Antibody recognition of the ribonuclease VapC

The target is VapC from Bacteroidota, a member of a ribonuclease family known from bacterial toxin–antitoxin systems. The site comprises its N-terminal segment and an adjoining surface of helices, strands and loops, where hydrophobic and charged side chains lie side by side.

Target sequence: MAAEKIICDTDVIIDYFDTRKSRHEETRIILEQKIGFQHILISSITKMELISGANNKADLHKISKDINRFGVLLINPEINLRAIDLVQSYRLSHGLAIADAMIAATAIQTELKLFTYNIKDFKFISKLSLYKPE

Starting antibody Fv: VH: QVQLVQSGAEVKKPGASVKVSCKASGYFFTLFAINWMRQAPGQGLEWMGWIDYFLPETKYADKFQGRVTFTLDTSISTAYMELSRLRSDDTAVYYCARSSQIRLALLYWGQGTLVTVSS VL: DVVMTQSPLSLPVTLGQPASISCRSSQSLLYSNGINLLHWYLQKPGQSPQLLIYKASNRESGVPDRFSGSGSGTDFTLKISRVEAEDVGVYYCMQNLQDPYTFGQGTKLEIK

Modelled complex:
């Protein structure tokens, strides 16, 4: 059986690289041992969020180097239209943020699971499949 | 919306090669493995292997190792299966199918390509 | 190789009656996360196989609820609560836990 390809949300990637995070070791095991780096994808939104965390050019270089090994899923018209539909459907009822709508739309349109620790912000989206380690 | 459309039926002589195409549409072609199966007339299904662009990785069932080659042309979203040194017992319908990571199963199948090998 | 053994191989059924197909694997199909990598396909006459049941018990979208799958490990069952004319064809179980992926021999369902 081919190994699963998983889209990782921003919070997962931060917890992987920041050793001070309480979930760091758990996240390291999941990404390195259960999923494997070659199977990890991030949305373009997640890539932009990680890059936006840079405070200077040295930070930017380090962040870019650290995330360079992950595959990146770019936005296309179908993903964008899906995200618009998600905002229309869930903004008022659940407070769905635009960034989260784009991340969810990426996962839905690519037919891949999303790994996030922020389950409350995604669990109500009926067509979205969440990755559950274990 | 997901479709796999295969090339037409082929008649070949023993010793020749055949190349079957599988044109995909309606999904991100490079994210999912394409599997190949065959079914001899009146018989069951036999898995031949898979090819995954993204990993990249190709797997062949041992029975076909050395005679089968899987390739991809990502510019036209098309997978190919080439079987060489054909024998009469290679007469079969050949199928391509796309995996689903959510279902962990072969979800979408092409319509099949009959390859007849006869002298 | 994982050998998949179906029973019966021929299954004549009266319309409206239940049908049951057994699939037994030579090795456990239980994956490390509690999932059984056993799937059921229907090949209607002149058509490609279509997915009916995935991961032993999950009905694929568009499959009528008269179809159900059960079992774990090495013993699996597909049931049709009331057979309809459109259910005619050959049913295959399939495992993709280990290479090579293997199919059962097929069970031909026909209307008496």
């Amino acid at each position: 059986m081919a190994a699963e390809k998983i889209i990782c949300d921003t919070d997962v990637i931060i917890d992987y690289f920041d050793t001070r995070k309480s979930r760091h070791e758990e996240t390291r095991i999941i990404l390195e041992q259960k999923i494997g780096f070659q199977h990890i994808l991030i949305s373009s939104i997640t890539k932009m969020e990680l890059i936006s965390g840079a405070n200077n050019k040295a930070d930017l270089h380090k962040i870019s180097k650290d995330i360079n090994r992950f595959g990146v899923l770019l936005i296309n018209p179908e993903i964008n239209l899906r995200a618009i539909d998600l905002v229309q459907s869930y903004r008022l009822s659940h407070g769905l943020a635009i960034a989260d709508a784009m991340i969810a739309a990426t996962a839905i349109q690519t037919e891949l699971k999303l790994f996030t620790y922020n389950i409350k912000d995604f669990k109500f989206i009926s067509k979205l499949s969440l990755y559950k380690p274990e | 919306q997901v479709q796999l459309v295969q090339s037409g039926a082929e008649v070949k002589k023993p010793g020749a090669s055949v190349k079957v195409s599988c044109k995909a549409s309606g999904y991100f072609f490079t994210l999912f493995a394409i599997n190949w199966m065959r079914q001899a007339p009146g018989q069951g299904l036999e898995w031949m292997g898979w090819i995954d662009y993204f990993l990249p990785e190709t797997k062949y069932a041992d029975k076909f190792q050395g005679r089968v080659t899987f390739t991809l042309d990502t510019s036209i979203s098309t997978a190919y299966m080439e079987l060489s040194r054909l024998r009469s017992d290679d007469t079969a319908v050949y199928y391509c199918a796309r995996s689903s990571q959510i279902r962990l199963a072969l979800l979408y199948w092409g319509q099949g390509t009959l390859v007849t090998v006869s002298s | 190789d994982v050998v998949m053994t179906q029973s019966p191989l021929s299954l004549p059924v009266t319309l409206g009656q239940p049908a049951s197909i057994s699939c037994r694997s030579s090795q456990s199909l239980l994956y490390s996360n509690g999932i059984n990598l056993l799937h059921w396909y229907l090949q209607k006459p002149g058509q490609s196989p279509q997915l009916l049941i995935y991961k032993a018990s999950n009905r694929e979208s568009g499959v009528p609820d008269r179809f159900s799958g059960s079992g774990s490990g090495t013993d699996f069952t597909l049931k049709i609560s009331r057979v309809e004319a459109e259910d005619v064809g050959v049913y295959y179980c399939m495992q993709n836990l280990q290479d090579p992926y293997t199919f059962g021999q097929g069970t031909k369902l026909e209307i008496k």

Numbering is sequential along each chain, and antibody residues are labelled heavy or light. All structures and changes in binding described here are predictions, not measurements.

In the starting model, light Y31, L37 and Y101 gather with heavy L104 around target M1. The heavy chain covers the rest of the site and forms salt bridges from heavy D52 to target K5 and from heavy R98 to target E111. Each design is compared with its parent, the best design up to that point, and its mutations are kept only if it improves on that parent.

With heavy F28→Q, computed binding goes down. The parent's phenylalanine, in CDR-H1, rests against the helical target residues I79, Q109 and T110. The variant cannot be placed reliably, but a flexible amide is probably a poor substitute for a broad ring on this surface.

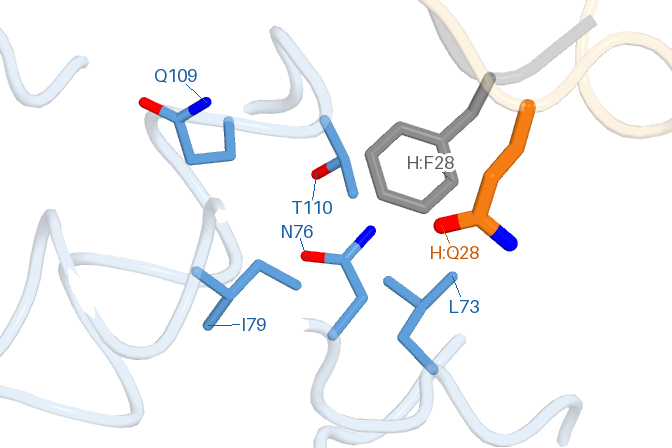
Heavy F28→Q laid onto the parent's pose, with the old side chain gray, the new one orange and target L73, N76, I79, Q109 and T110 blue. Each close-up shows one of several predicted models, with close polar atoms joined by dashes; some don't hold up in repeat predictions, and the text doesn't count them.

Heavy F54→V sends computed binding sharply down. This CDR-H2 ring lies against target L41 and K5, whose long hydrocarbon stem offers a nonpolar surface. Valine is probably too short to span the two, though the variant's pose is uncertain.

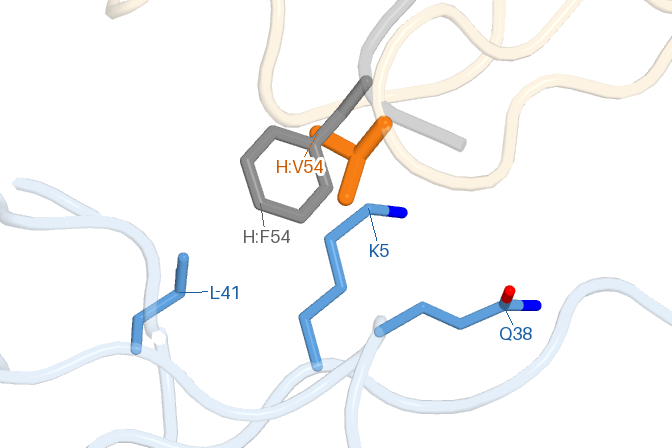
Heavy F54→V beside target K5, Q38 and L41.

After heavy L31→R, computed binding goes far down. The CDR-H1 leucine contacts target L73 and T110 while its backbone hydrogen-bonds to target K5. No dependable pose emerges with arginine, whose length and charge are presumably hard to accommodate where leucine sits.

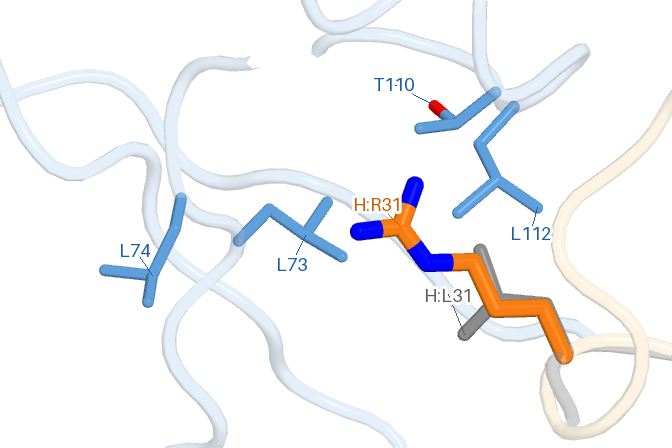
Heavy L31→R laid onto the parent's pose, with target L73, L74, T110 and L112.

Light L97→D takes computed binding down. The leucine, in CDR-L3, only grazes target M1, and aspartate has no lasting contact. Elsewhere, light Y101 gains a hydrogen bond to the backbone of target M1 and heavy L104 loses its packing against target E4. A charge near the nonpolar group around the methionine may be unfavorable, but the contacts do not settle this.

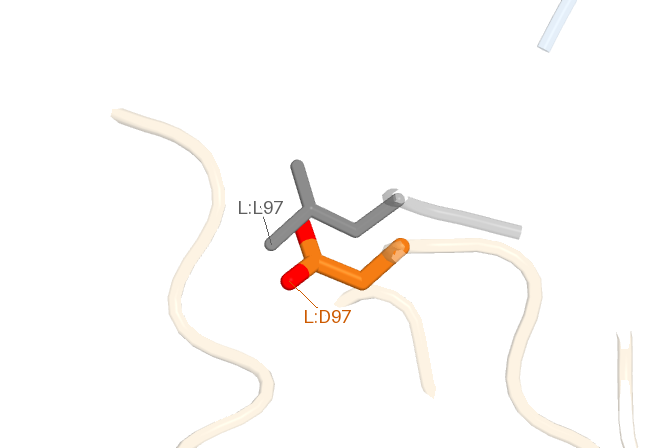
Light L97→D, with no target residue near enough to draw.

The pair heavy F28→Y/light D99→F leaves computed binding about level. Tyrosine keeps the ring against target Q109 and T110, giving up target I79 and adding a hydrogen bond to target N76. In CDR-L3, phenylalanine brushes target M1 as lightly as aspartate does, and light Y101 loses its packing there. Both mutations may be neutral, or their effects may cancel.

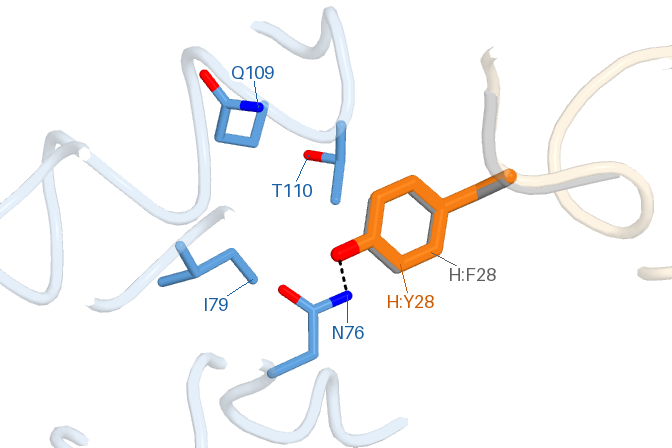
Heavy F28→Y with target N76, I79, Q109 and T110.

For heavy R98→K/light L37→F, computed binding goes down steeply. In the parent, the CDR-H3 arginine pairs with target E111 and the CDR-L1 leucine touches target M1. Lysine keeps the charge but lacks arginine's reach and forked hydrogen bonding, while phenylalanine may crowd the methionine. The pose is unreliable, and either mutation could be responsible.

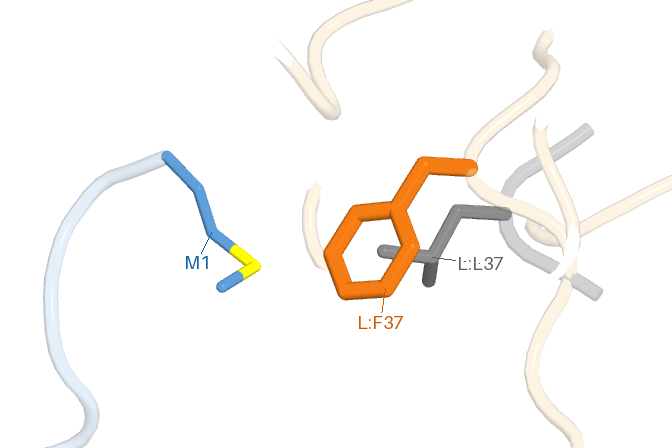
Light L37→F next to target M1.

Heavy I102→P/light N96→H brings computed binding down by a large margin. The CDR-H3 isoleucine lies against target E111 and S129, whereas the CDR-L3 asparagine scarcely reaches target M1. Proline could distort the heavy loop and histidine could crowd the target's N-terminus, but the variant has no trustworthy pose and the two effects cannot be separated.

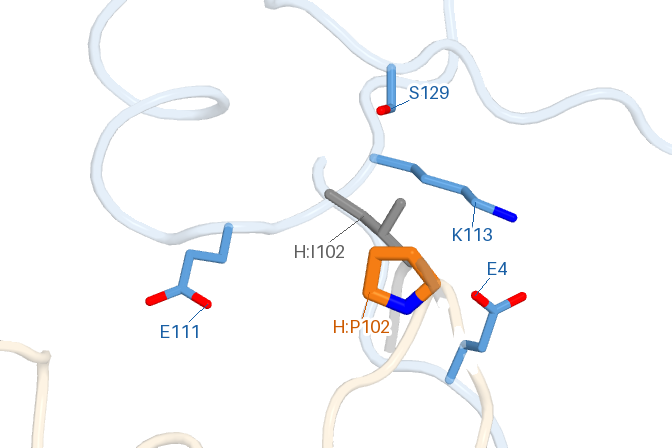
Heavy I102→P with target E4, E111, K113 and S129.

With heavy F32→Y, computed binding goes down. The parent's CDR-H1 ring meets target L112, and the mutation adds only a hydroxyl. The variant's placement is doubtful, but burying a polar group beside a leucine is a plausible cost.

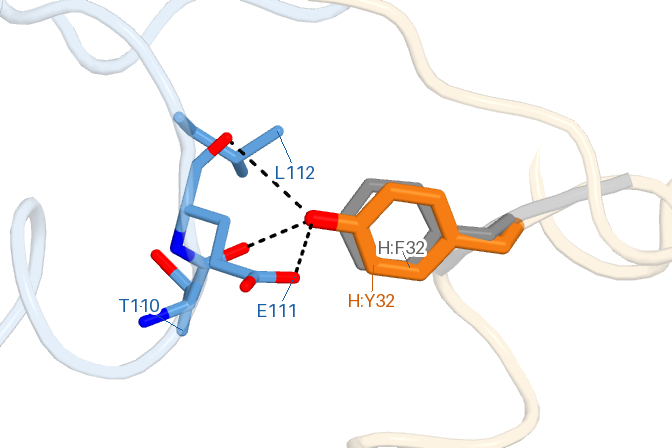
Heavy F32→Y beside target T110, E111 and L112.

Heavy F54→S drives computed binding far down. Small, polar serine offers little to replace the ring's packing against target K5 and L41, and the model finds no convincing pose. Since nonpolar valine also fares badly, the position appears to need size or a flat face as well as hydrophobicity.

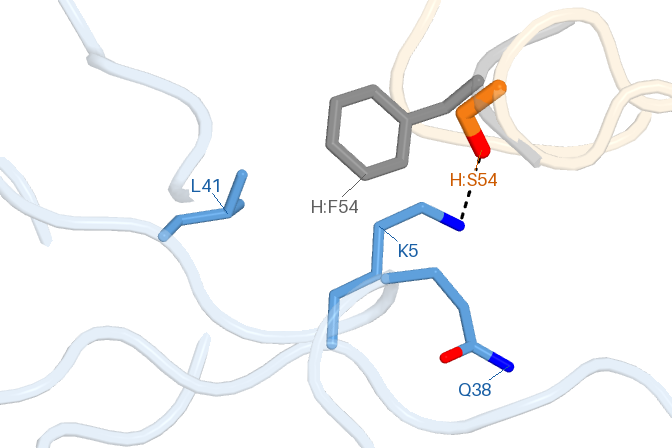
Heavy F54→S beside target K5, Q38 and L41.

In the design heavy Y53→H/light E60→Y, computed binding goes down. Neither position, in CDR-H2 and CDR-L2 respectively, holds a steady contact with the target before or after. The contacts leave this loss unexplained.

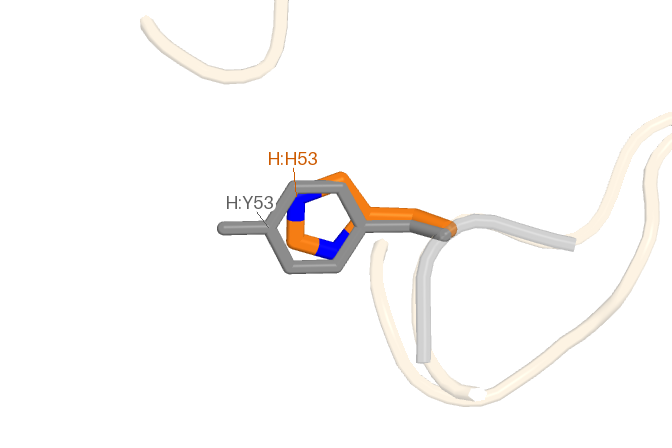
Heavy Y53→H, with no target residue within drawing range.

With light N33→R/light D99→E, computed binding goes up, and this design becomes the parent. In CDR-L1, asparagine's faint contact with target E134 gives way to an arginine with no steady partner. In CDR-L3, glutamate hydrogen-bonds to the backbone of target M1, a residue that aspartate only skims. Its extra methylene may supply the reach, although neither mutation is tested alone. Light Y101 also gains a bond to that backbone and heavy L104 loses target E4, but the same shifts accompany light L97→D and so are unlikely to explain the gain.

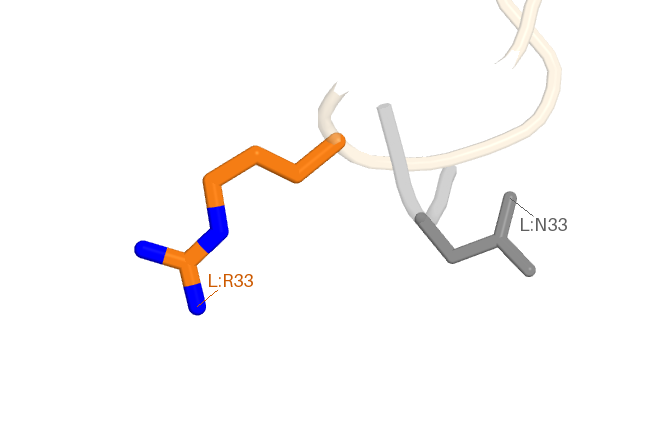
Light N33→R, with the earlier binder laid onto the new pose and no target residue near enough to draw.

Heavy Q101→H/heavy R103→E sends computed binding sharply down. Both lie in CDR-H3, where the glutamine packs against target E4 and K5 and hydrogen-bonds to the latter's backbone, while the arginine has no stable contact. The new pose is uncertain. Histidine may fail to reproduce the bond, or glutamate may be repelled by target E4 and E111.

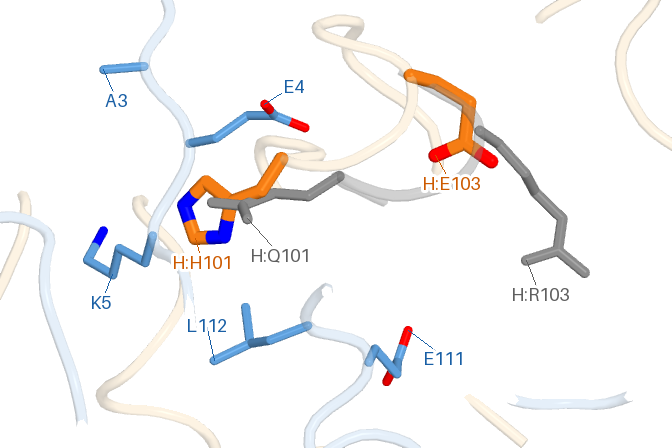
Heavy Q101→H/heavy R103→E with target A3, E4, K5, E111 and L112.

After heavy L106→I, computed binding is essentially unchanged, and the parent stays. Neither isomer engages the target from this CDR-H3 position, which seems to tolerate a shift in branching.

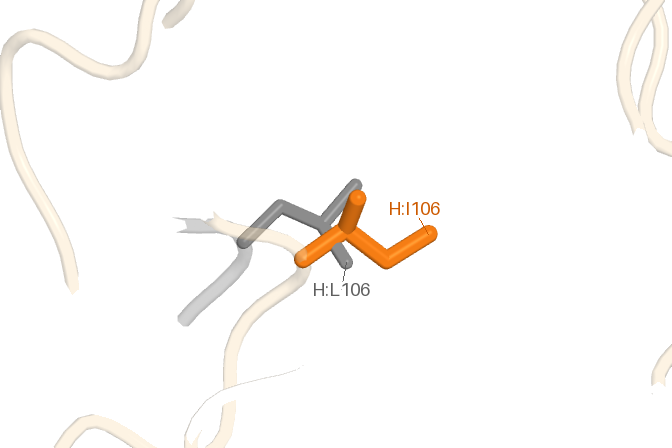
Heavy L106→I, with no target residue close enough to show.

Heavy L55→V moves computed binding up and is carried forward. The CDR-H2 leucine lightly touches target A2, A3 and H39 in the parent, and valine just as lightly touches target Q38 and H39. Heavy L104 regains target E4, while light Y101 loses its hydrogen bond to target M1. The smaller side chain may let the loop settle more easily, but no strong new contact at this position explains the gain.

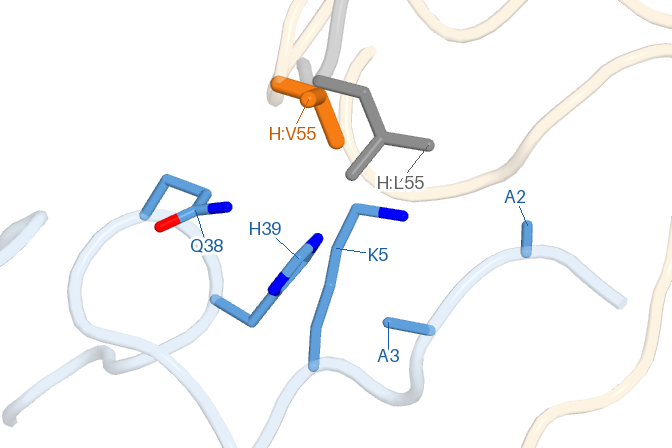
Heavy L55→V among target A2, A3, K5, Q38 and H39.

Made alone, heavy F28→Y holds computed binding about where it is and is not kept. Phenylalanine in this parent contacts target Q109 and T110, whereas tyrosine keeps T110 and hydrogen-bonds to target N76. The bond may simply offset the lost packing. Set beside the glutamine result, this suggests that the ring is what matters.

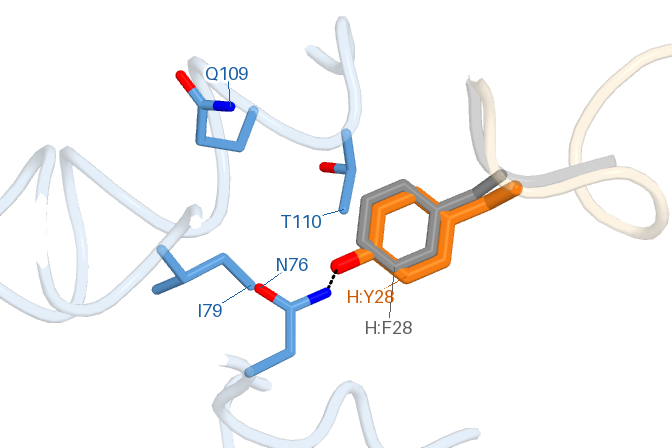
Heavy F28→Y near target N76, I79, Q109 and T110.

With heavy S99→D/heavy R103→Q, computed binding goes up sharply, and both mutations are kept. Neither CDR-H3 position has a persistent target contact before or after. Elsewhere, light N96 gains a backbone-to-backbone hydrogen bond with target M1, and heavy Q101 stops packing against target E4. The effect is probably indirect: the loop may adopt a more suitable shape, or its more negative charge may suit target K5 and K113. Neither mutation can be credited alone, and the earlier loss with a pair containing heavy R103→E cautions against a simple charge rule.

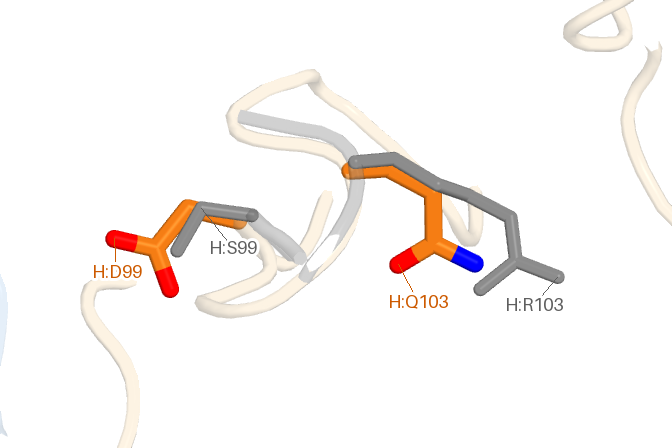
Heavy S99→D/heavy R103→Q, with no target residue near enough to draw.

The best design overall is heavy L55→V/heavy S99→D/heavy R103→Q/light N33→R/light D99→E. Its computed binding is far above that of the start, and its interface is predicted with confidence.

Final sequence: VH: QVQLVQSGAEVKKPGASVKVSCKASGYFFTLFAINWMRQAPGQGLEWMGWIDYFVPETKYADKFQGRVTFTLDTSISTAYMELSRLRSDDTAVYYCARDSQIQLALLYWGQGTLVTVSS VL: DVVMTQSPLSLPVTLGQPASISCRSSQSLLYSRGINLLHWYLQKPGQSPQLLIYKASNRESGVPDRFSGSGSGTDFTLKISRVEAEDVGVYYCMQNLQEPYTFGQGTKLEIK

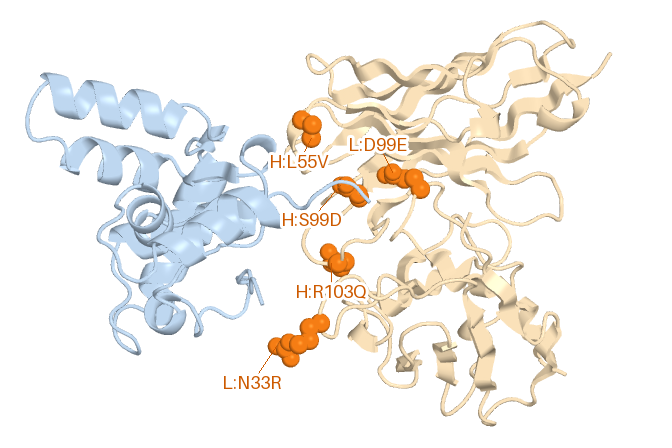
The whole final complex, with the target pale blue, the binder pale orange and the side chains that differ from the start as orange spheres.

Against this target, the predictions favor a hydrophobic heavy-chain core: phenylalanine at heavy 54 against target K5 and L41, leucine at heavy 31 against target L73 and T110, phenylalanine over tyrosine at heavy 32, and either ring at heavy 28. Around it, the best design retains the salt bridges of heavy D52 and R98, the bond from heavy Q101 to the backbone of target K5, and the packing of heavy I102, though none of these is tested alone. The light chain surrounds target M1 with nonpolar side chains and hydrogen-bonds to its backbone through light N96, L97 and E99.

At the margins, the predictions favor valine at heavy 55 and the combination of heavy D99 and Q103. They disfavor shrinking the core rings, putting arginine at heavy 31 or aspartate at light 97 and, less certainly, altering the CDR-H3 residues that touch the target.